# Binding a helical surface of a glycosyltransferase 2-like protein

The target is a glycosyltransferase 2-like domain-containing protein from the bacterial candidate phyla, and the sequence used here may represent a single domain.

Target sequence: MTVPVRYLRLDMDETTAADKYHVLSAIATEETAVYSSRHLMLRNHAVQTIIAMEITALPFLFYDLSKRGWGCHWQMAAVNEILKHNGLPEVKIPKIFWGRVRILQTYYVKYGLAHGYLKFNQRFNFWLKIYTWFLWQFWRAKMWFSVHKQR

The site is largely helical, with aromatic and aliphatic side chains bordered by arginines and lysines. The binder is an 80-residue miniprotein with three helices.

Starting binder sequence: SRKPGEVSPEDGQRLRLGLFEELIELLREELAAVRAGDDEDTPFTEEEAERLLALAEKMHAALAAGNDDEEAIQAALDAF

Folding the sequences together gives this model.
């Protein structure tokens, strides 16, 4: 795991990057509020400017995704673009959960934790593990049902 | 002071509670569908859905109360 290098660089630029992100994030949230389509959100100038921050933006985007709220769609789109631009693994979400925004957010939070973009205390990580155990029950059950129903 | 990607204890608790509240809603929907015979995409038996829902409600209550007996919580999941 090579997370420490990213945090060292981010720590040196943290205040400036944080100020830049927060200004752009507020603009992006306001200007994309009328859109229902991720591709239209990606055309937004503030969103594109955040994407241009590349890896530096990821801790801020994942933090926003870890908060509850309906304004997370452009953040998910931005994360996807940054990961794609950098040849990094995508956030994979089982099809059975598509359309359930809070479950989508959970997969982004898990990704951020696994790759070092998010840090929670140990207590939160335990409860996230418990929550994902329940999601695994749904996924496993759906796979079993799909195989046996075809008979 | 907070660094990028660090989640405050208050924000963390809010997120945890919200996740379990939605999970419980999801399990209630699933149980209702199983009882009605309407959901061809859910292979949970009624018993399994009832047990999962009861377990999720127990976890939510423990979380809300600040009960962090991780061994007891994990043992409950392992017994499922």
């Amino acid at each position: 795991m090579t997370v420490p290098v990213r945090y060292l660089r981010l720590d040196m630029d943290e205040t400036t990057a944080a100020d830049k992100y927060h200004v752009l994030s507020a603009i992006a949230t306001e200007e994309t509020a009328v859109y229902s389509s991720r591709h239209l959100m990606l055309r937004n100038h503030a969103v594109q400017t955040i994407i241009a921050m590349e890896i530096t933006a990821l801790p801020f985007l994942f933090y926003d995704l870890s908060k509850r709220g309906w304004g997370c769609h452009w953040q998910m789109a931005a994360v996807n673009e940054i990961l794609k631009h950098n040849g990094l693994p995508e956030v994979k979400i089982p099809k059975i959960f598509w359309g359930r925004v809070r479950i989508l957010q959970t997969y982004y939070v898990k990704y951020g934790l696994a790759h070092g973009y998010l840090k929670f205390n140990q207590r939160f990580n335990f409860w996230l593990k418990i929550y994902t155990w329940f999601l695994w029950q749904f996924w496993r059950a759906k796979m079993w049902f799909s195989v046996h129903k075809q008979r | 002071s907070r660094k990028p990607g660090e989640v405050s204890p208050e924000d963390g608790q809010r997120l945890r509670l919200g996740l379990f509240e939605e999970l419980i809603e999801l399990l209630r929907e699933e149980l209702a569908a199983v009882r009605a015979g309407d959901d061809e995409d859910t292979p949970f038996t009624e018993e399994e859905a009832e047990r999962l829902l009861a377990l999720a409600e127990k976890m939510h209550a423990a979380l809300a109360a600040g009960n962090d007996d991780e061994e007891a919580i994990q043992a409950a999941l392992d017994a499922f």

Every structure and binding outcome described here is computed rather than measured. Each trial alters the parent sequence, meaning the best design so far, and is compared with it.

## Trial 1: G12→Q, R14→D and E70→Q

In the binder's first helix, G12 only grazes target F124 and R14 has no steady partner. E70, in the third helix, rests on target F126. The model predicts that the three changes strengthen the interface, and the variant becomes the parent sequence.

Q12 lies against target F120 and F124 and hydrogen-bonds to the backbone of N121. D14 meets target R68, Q70 retains target F126, and binder V7 loses a backbone hydrogen bond to target K119. Filling the space beside glycine and placing an acid near arginine are both plausible benefits, but neither is isolated.

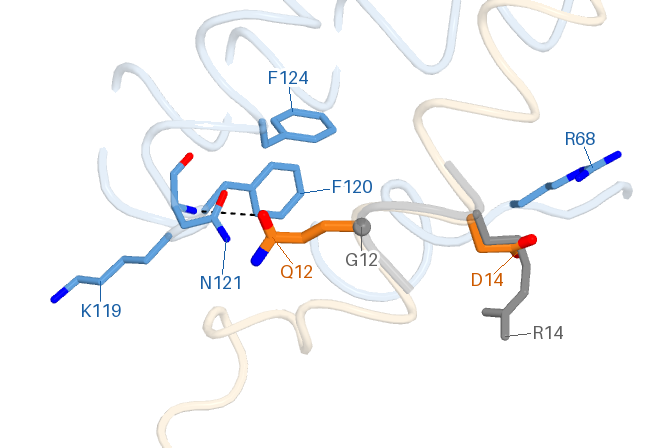
G12→Q and R14→D, with old side chains gray, new ones orange, and target R68, K119, F120, N121 and F124 blue. In every panel, a dashed line is a polar contact in that particular model; some don't hold up in repeat predictions, and the text doesn't count them.

## Trial 2: L63→F

L63, in the binder's second helix, touches target W127. The change is flagged as possibly neutral for predicted affinity and is not kept. The ring reaches target F126, W127 and I130, but binder F20 loses target I130 and binder M59 loses target W127, suggesting that the bulk merely redistributes packing.

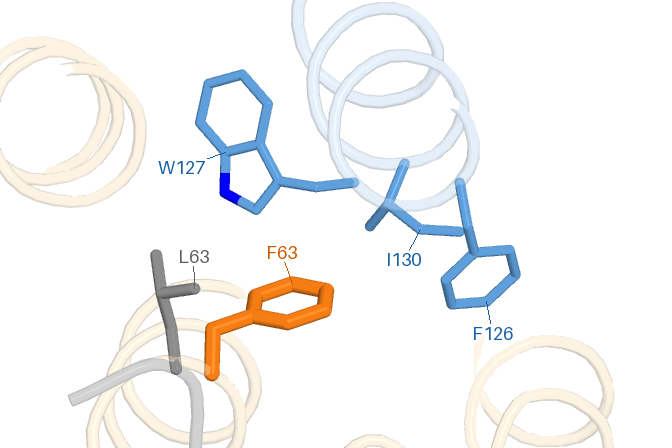
L63→F beside target F126, W127 and I130.

## Trial 3: T42→Y

Binder loop residue T42 brushes target K142 and F145. In silico, the variant's affinity is on par with the parent sequence, which stands. The tyrosine finds no lasting partner, so its ring apparently adds nothing.

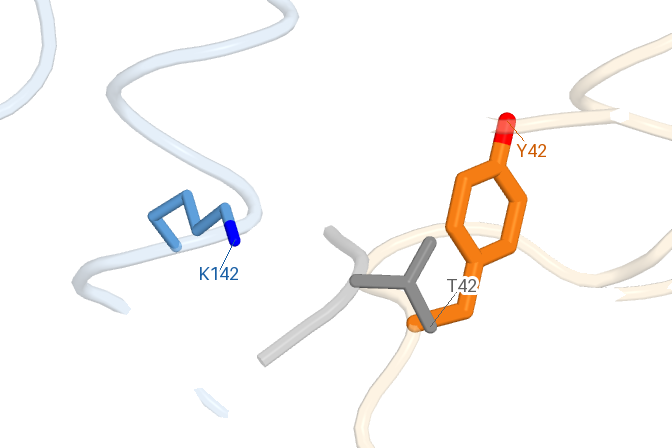
T42→Y near target K142.

## Trial 4: L26→I, A56→F and F80→I

Binder L26, in the first helix, meets target R100 and F138. A56, in the second, lies against target F134, and terminal F80 against target W133. Introducing these changes is predicted to lower binding sharply, and they are discarded.

The variant cannot be placed reliably on the target, so no contacts explain the loss. A ring replacing the small alanine might crowd target F134, but any of the changes could be responsible.

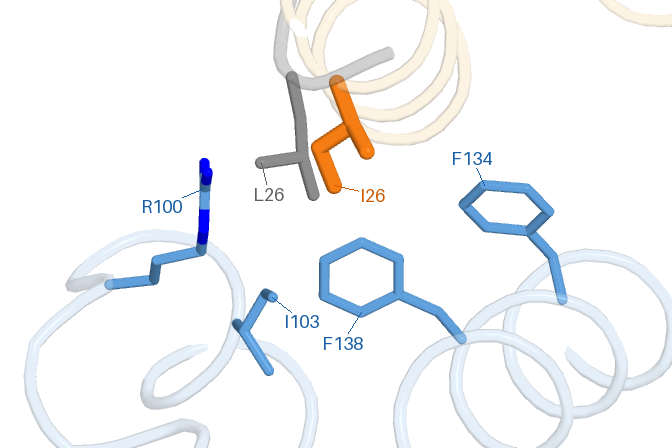
L26→I with target R100, I103, F134 and F138.

## Trial 5: L17→F, M59→L and I73→Y

Each binder helix receives one change. L17 skims target R68, M59 spans target W127, I130 and F134, and I73 meets target F126, W127 and I130. The combination weakens predicted binding and is dropped.

F17 has no steady contact, and Y73 keeps the isoleucine's partners. L59 retains only target F134, which binder F20 now loses. Branched leucine may lack methionine's flexible reach, although its effect cannot be separated from the others.

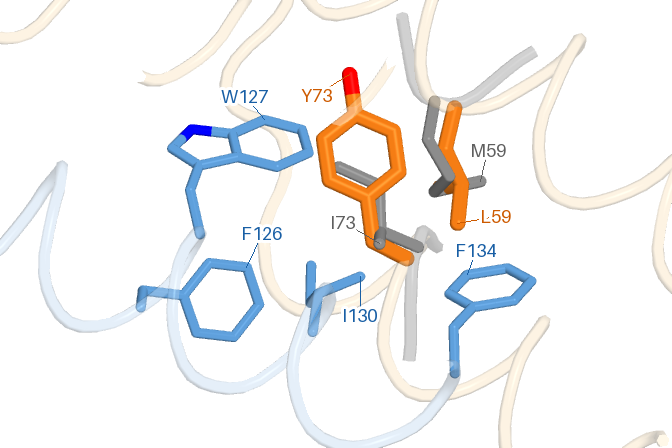
I73→Y and M59→L against target F126, W127, I130 and F134.

## Trial 6: D41→E

Binder loop residue D41 lightly touches target K142 and F145. According to the model, the change leaves the interface about as strong as before, and it is not adopted. The longer acid makes no steady contact, so extra reach seems of little use.

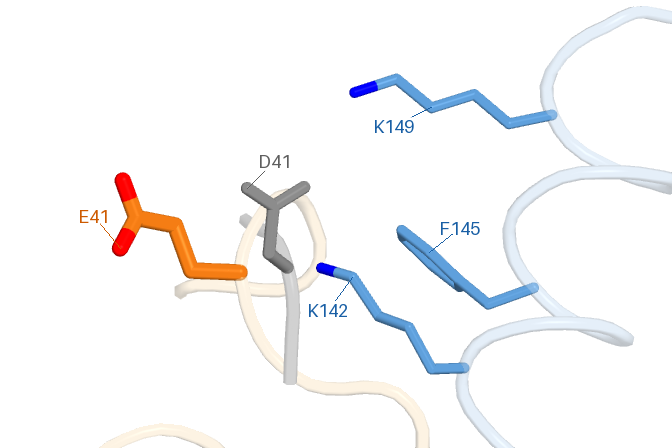
D41→E near target K142, F145 and K149.

## Trial 7: E40→W

E40, in the same binder loop, grazes target F145 and K149. The prediction flags this change as possibly having no effect on affinity, and E40 stays. Tryptophan touches the same residues just as faintly, probably burying too little surface to matter.

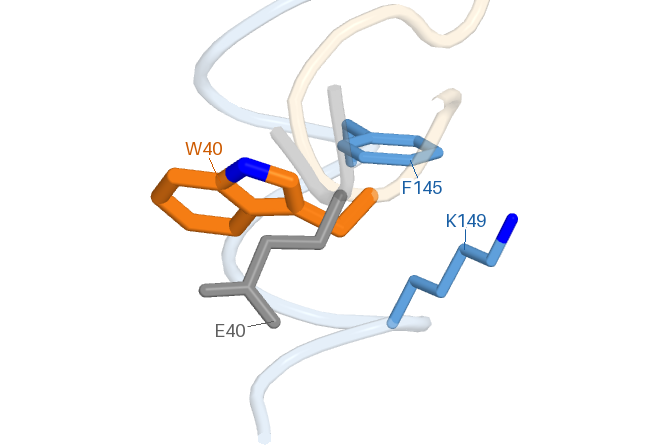
E40→W near target F145 and K149.

## Trial 8: F20→I

F20 projects from the binder's first helix among target W127, I130, Y131 and F134. In silico, the variant's affinity declines relative to the parent sequence, so F20 is retained.

Isoleucine manages only a glancing contact with target Y131, and binder M59 loses target I130. Hydrophobicity alone appears insufficient here: the shorter, branched side chain cannot span the aromatic cluster as the ring does.

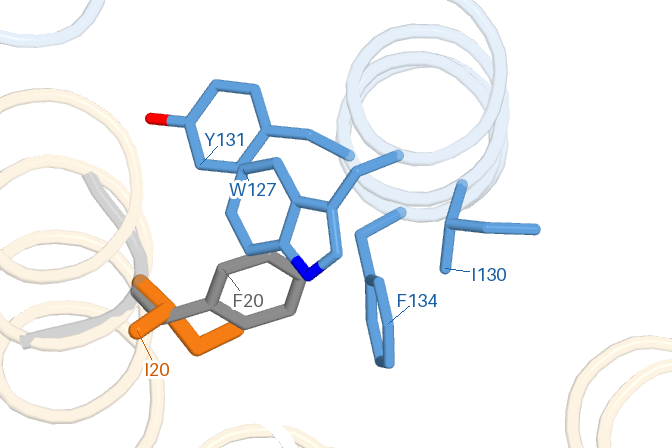
F20→I among target W127, I130, Y131 and F134.

## Trial 9: E30→L, D41→E and Q74→E

Binder E30, in the first helix, rests on target F138, while D41 brushes target K142 and F145. Q74, in the third helix, hydrogen-bonds to target K129. Introducing the three changes is expected to leave binding much as it is, and none is kept.

L30 covers target F138, A141 and F145, E41 reaches target W144, and E74 touches target F126 and forms a salt bridge with K129. Binder F44 loses target F138, which may offset these additions.

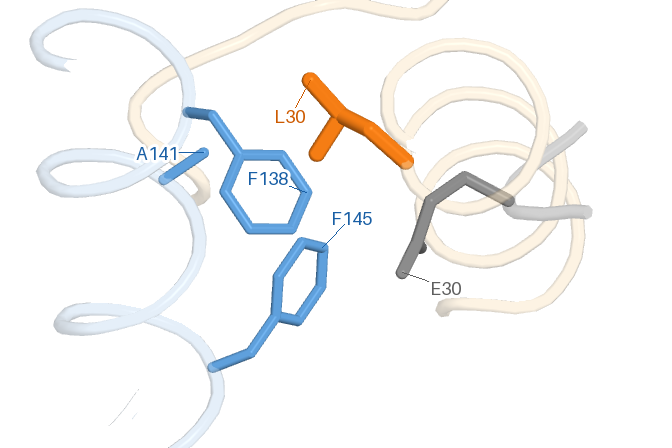
E30→L beside target F138, A141 and F145.

## Trial 10: D68→Y

Binder D68, in the loop before the third helix, forms a salt bridge with target R123. The change leaves predicted binding essentially unchanged, and D68 remains. Tyrosine lies against target R123, F126 and W127 and hydrogen-bonds to the arginine and tryptophan. These contacts may roughly repay the lost charge pair.

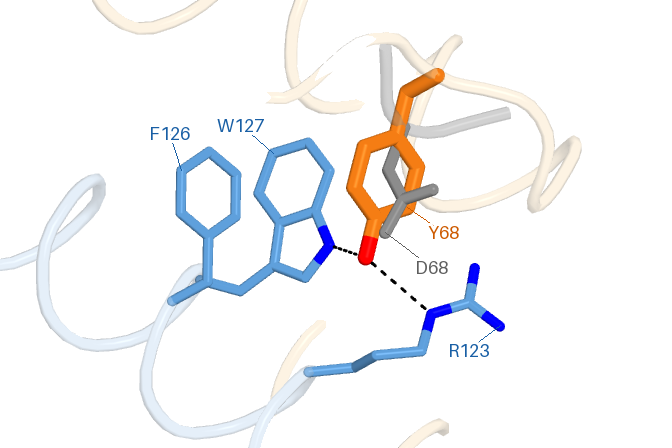
D68→Y with target R123, F126 and W127.

## Trial 11: Q12→G, L23→I and Q70→E

Binder Q12 engages target F120, N121 and F124, and Q70 touches target F126; both revert to their starting identities. L23, in the first helix, meets target Y131 and F134. The model predicts a weaker interface, and the parent sequence stands.

I23 and E70 keep their predecessors' partners, whereas G12 only skims target S66 and F124, and binder L15 loses target F120. This points toward the removal of Q12 without excluding a cost from the other changes.

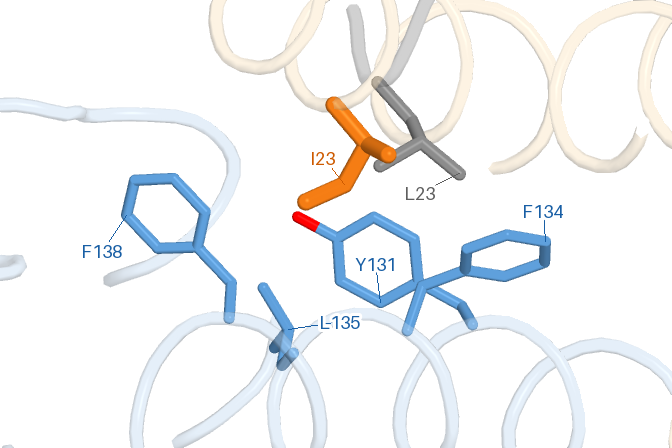
L23→I beside target Y131, F134, L135 and F138.

## Trial 12: F44→W

Binder loop residue F44 sits against target Q137, F138 and A141. The change is flagged as making possibly no difference to computed affinity and is not retained. Tryptophan keeps target F138 and A141 but loses Q137, suggesting that either ring serves and greater size adds little.

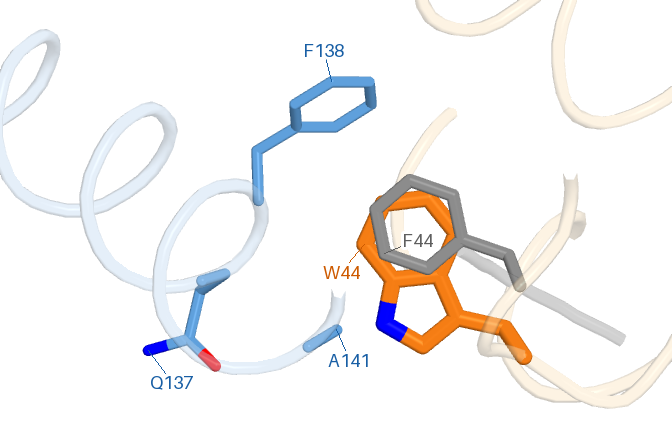
F44→W with target Q137, F138 and A141.

## Trial 13: Q74→E

Binder Q74, which hydrogen-bonds to target K129, now changes alone. In silico, affinity is comparable to that of the parent sequence, which keeps Q74. Glutamate again touches target F126 and forms a salt bridge with K129. The cost of taking water away from the charges may cancel their attraction.

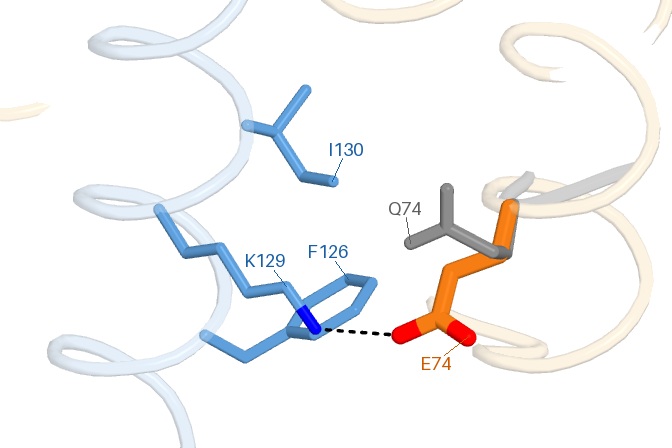
Q74→E near target F126, K129 and I130.

## Trial 14: L19→F

L19, in the binder's first helix, rests on target Y131. Introducing phenylalanine is predicted to raise binding, and the change joins the parent sequence.

The ring keeps target Y131 and extends to T106 and L128, bridging two helical stretches. It probably fills space that leucine leaves open, enough to outweigh losses elsewhere, including the hydrogen bond between binder D11 and target Y63.

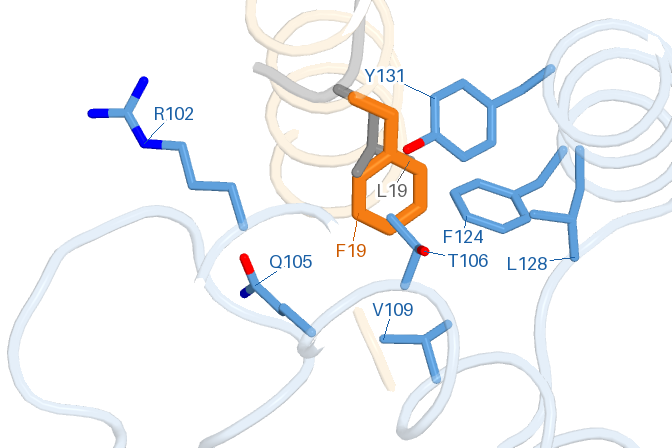
L19→F among target Q105, T106, V109, L128 and Y131.

## Trial 15: L77→M

L77, in the binder's third helix, contacts target I130 and W133. The change leaves modelled binding about level and is set aside. Methionine also reaches target F134, but other binder residues already cover that ring, perhaps leaving little to gain.

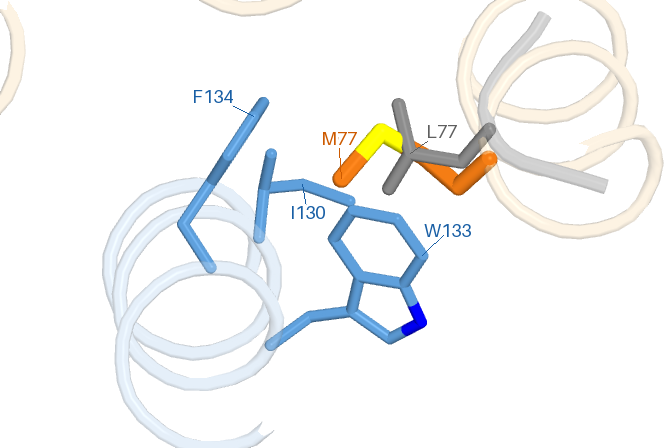
L77→M beside target I130, W133 and F134.

## Trial 16: R16→L

Binder R16, in the first helix, lies against target F124 and W127, with its positive charge close to target R123. The model predicts a much stronger interface with leucine, and the change is carried forward.

L16 keeps both aromatic partners. Binder Q13 gains a hydrogen bond to target R123, and binder D68 gains one to target W127. The likely explanation is that leucine supplies the nonpolar packing of arginine's stem without the repulsion of its charged tip.

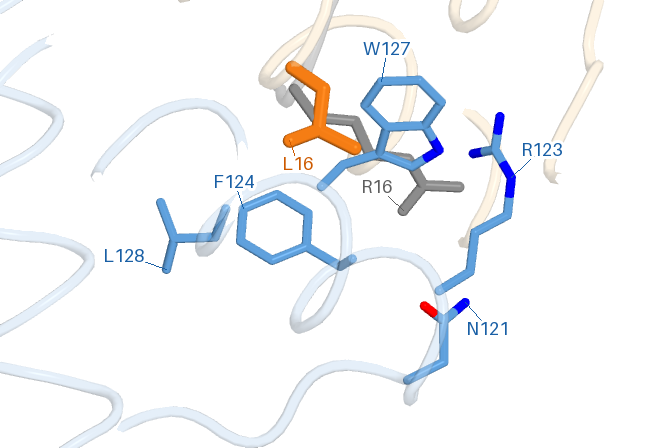
R16→L with target N121, R123, F124, W127 and L128.

## Trial 17: E6→N

E6, in the binder's opening loop, grazes target Y63. The prediction flags the change as possibly neutral for affinity, and E6 stays. Asparagine makes the same faint contact, so the charge here seems unimportant.

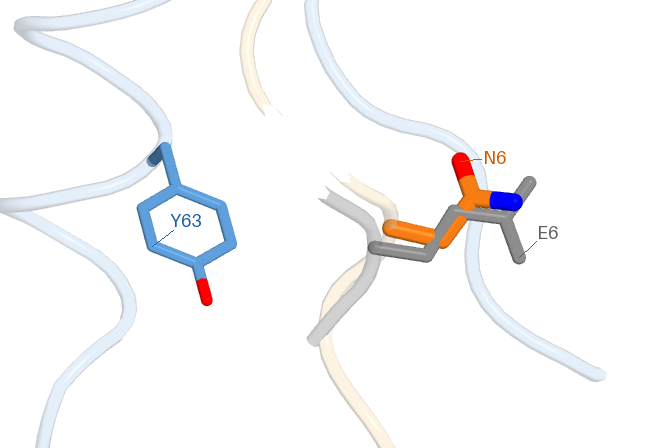
E6→N near target Y63.

## Trial 18: E40→V

In the current parent sequence, binder loop residue E40 rests against target K149. In silico, the variant's affinity roughly matches the parent's, and the change is not kept. Valine only brushes target F145, while binder D41 gains contact with that residue and binder P43 loses target K142. The loop appears to exchange minor contacts at little cost.

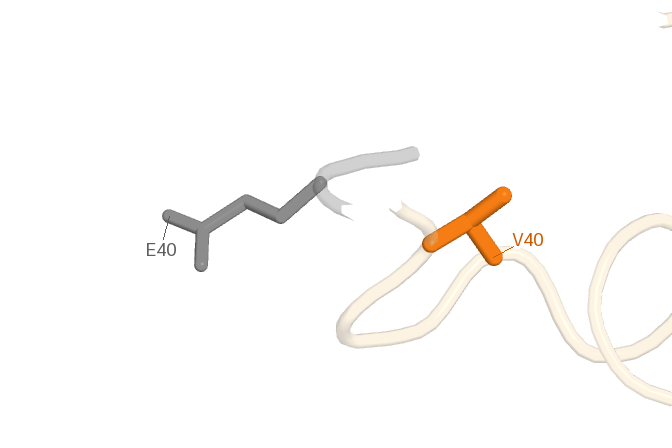
E40→V, with the old binder laid onto the new pose and no target residue close enough to draw.

## The final design

The best design carries G12→Q, R14→D, R16→L, L19→F and E70→Q. It is predicted to bind far better than the starting binder, and its interface is modelled with confidence.

Final binder sequence: SRKPGEVSPEDQQDLLLGFFEELIELLREELAAVRAGDDEDTPFTEEEAERLLALAEKMHAALAAGNDDQEAIQAALDAF

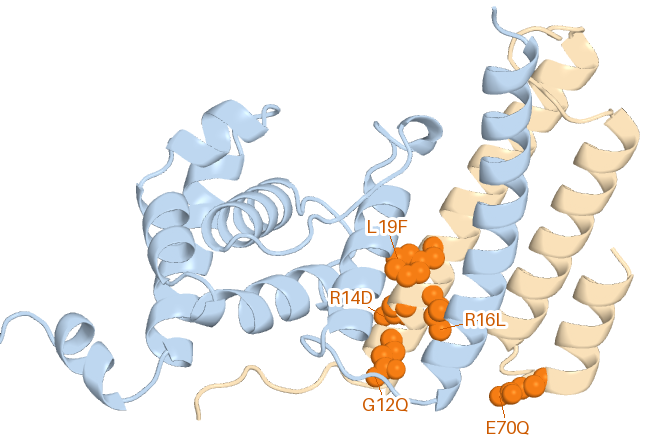
The final complex, with the target pale blue, the binder pale orange and side chains that differ from the start as orange spheres.

## What the target wants from a binder

The predictions favor a nonpolar binder face fitted to target F124, W127, I130, Y131 and F134. On the binder's first helix, the clearest preferences are leucine over arginine at 16, near target R123, and phenylalanine over the aliphatic residues tried at 19 and 20. Glutamine at 12, which both packs and hydrogen-bonds, also appears useful, although it is tested only alongside other changes.

Binder L15, L23 and L26 extend this face, while L52, L55, A56, M59, L63, I73 and L77 cover the target helix from F126 to Q137. At the margins, binder E22 and E29 pair with target R100, binder E30 with target K142, and binder D68 with target R123. Most of these roles are inferred from contacts alone.

The predictions argue against a positive charge at binder position 16 and against losing the ring at 20. Grouped changes suggest, less certainly, keeping leucine at 26, a small residue at 56, methionine at 59, isoleucine at 73 and phenylalanine at 80. The changes tried in the binder loop at 40 to 44, a larger side chain at 63 and a salt bridge from 74 bring no predicted gain. Added contacts seem to help chiefly where they fill open space within the main aromatic surface.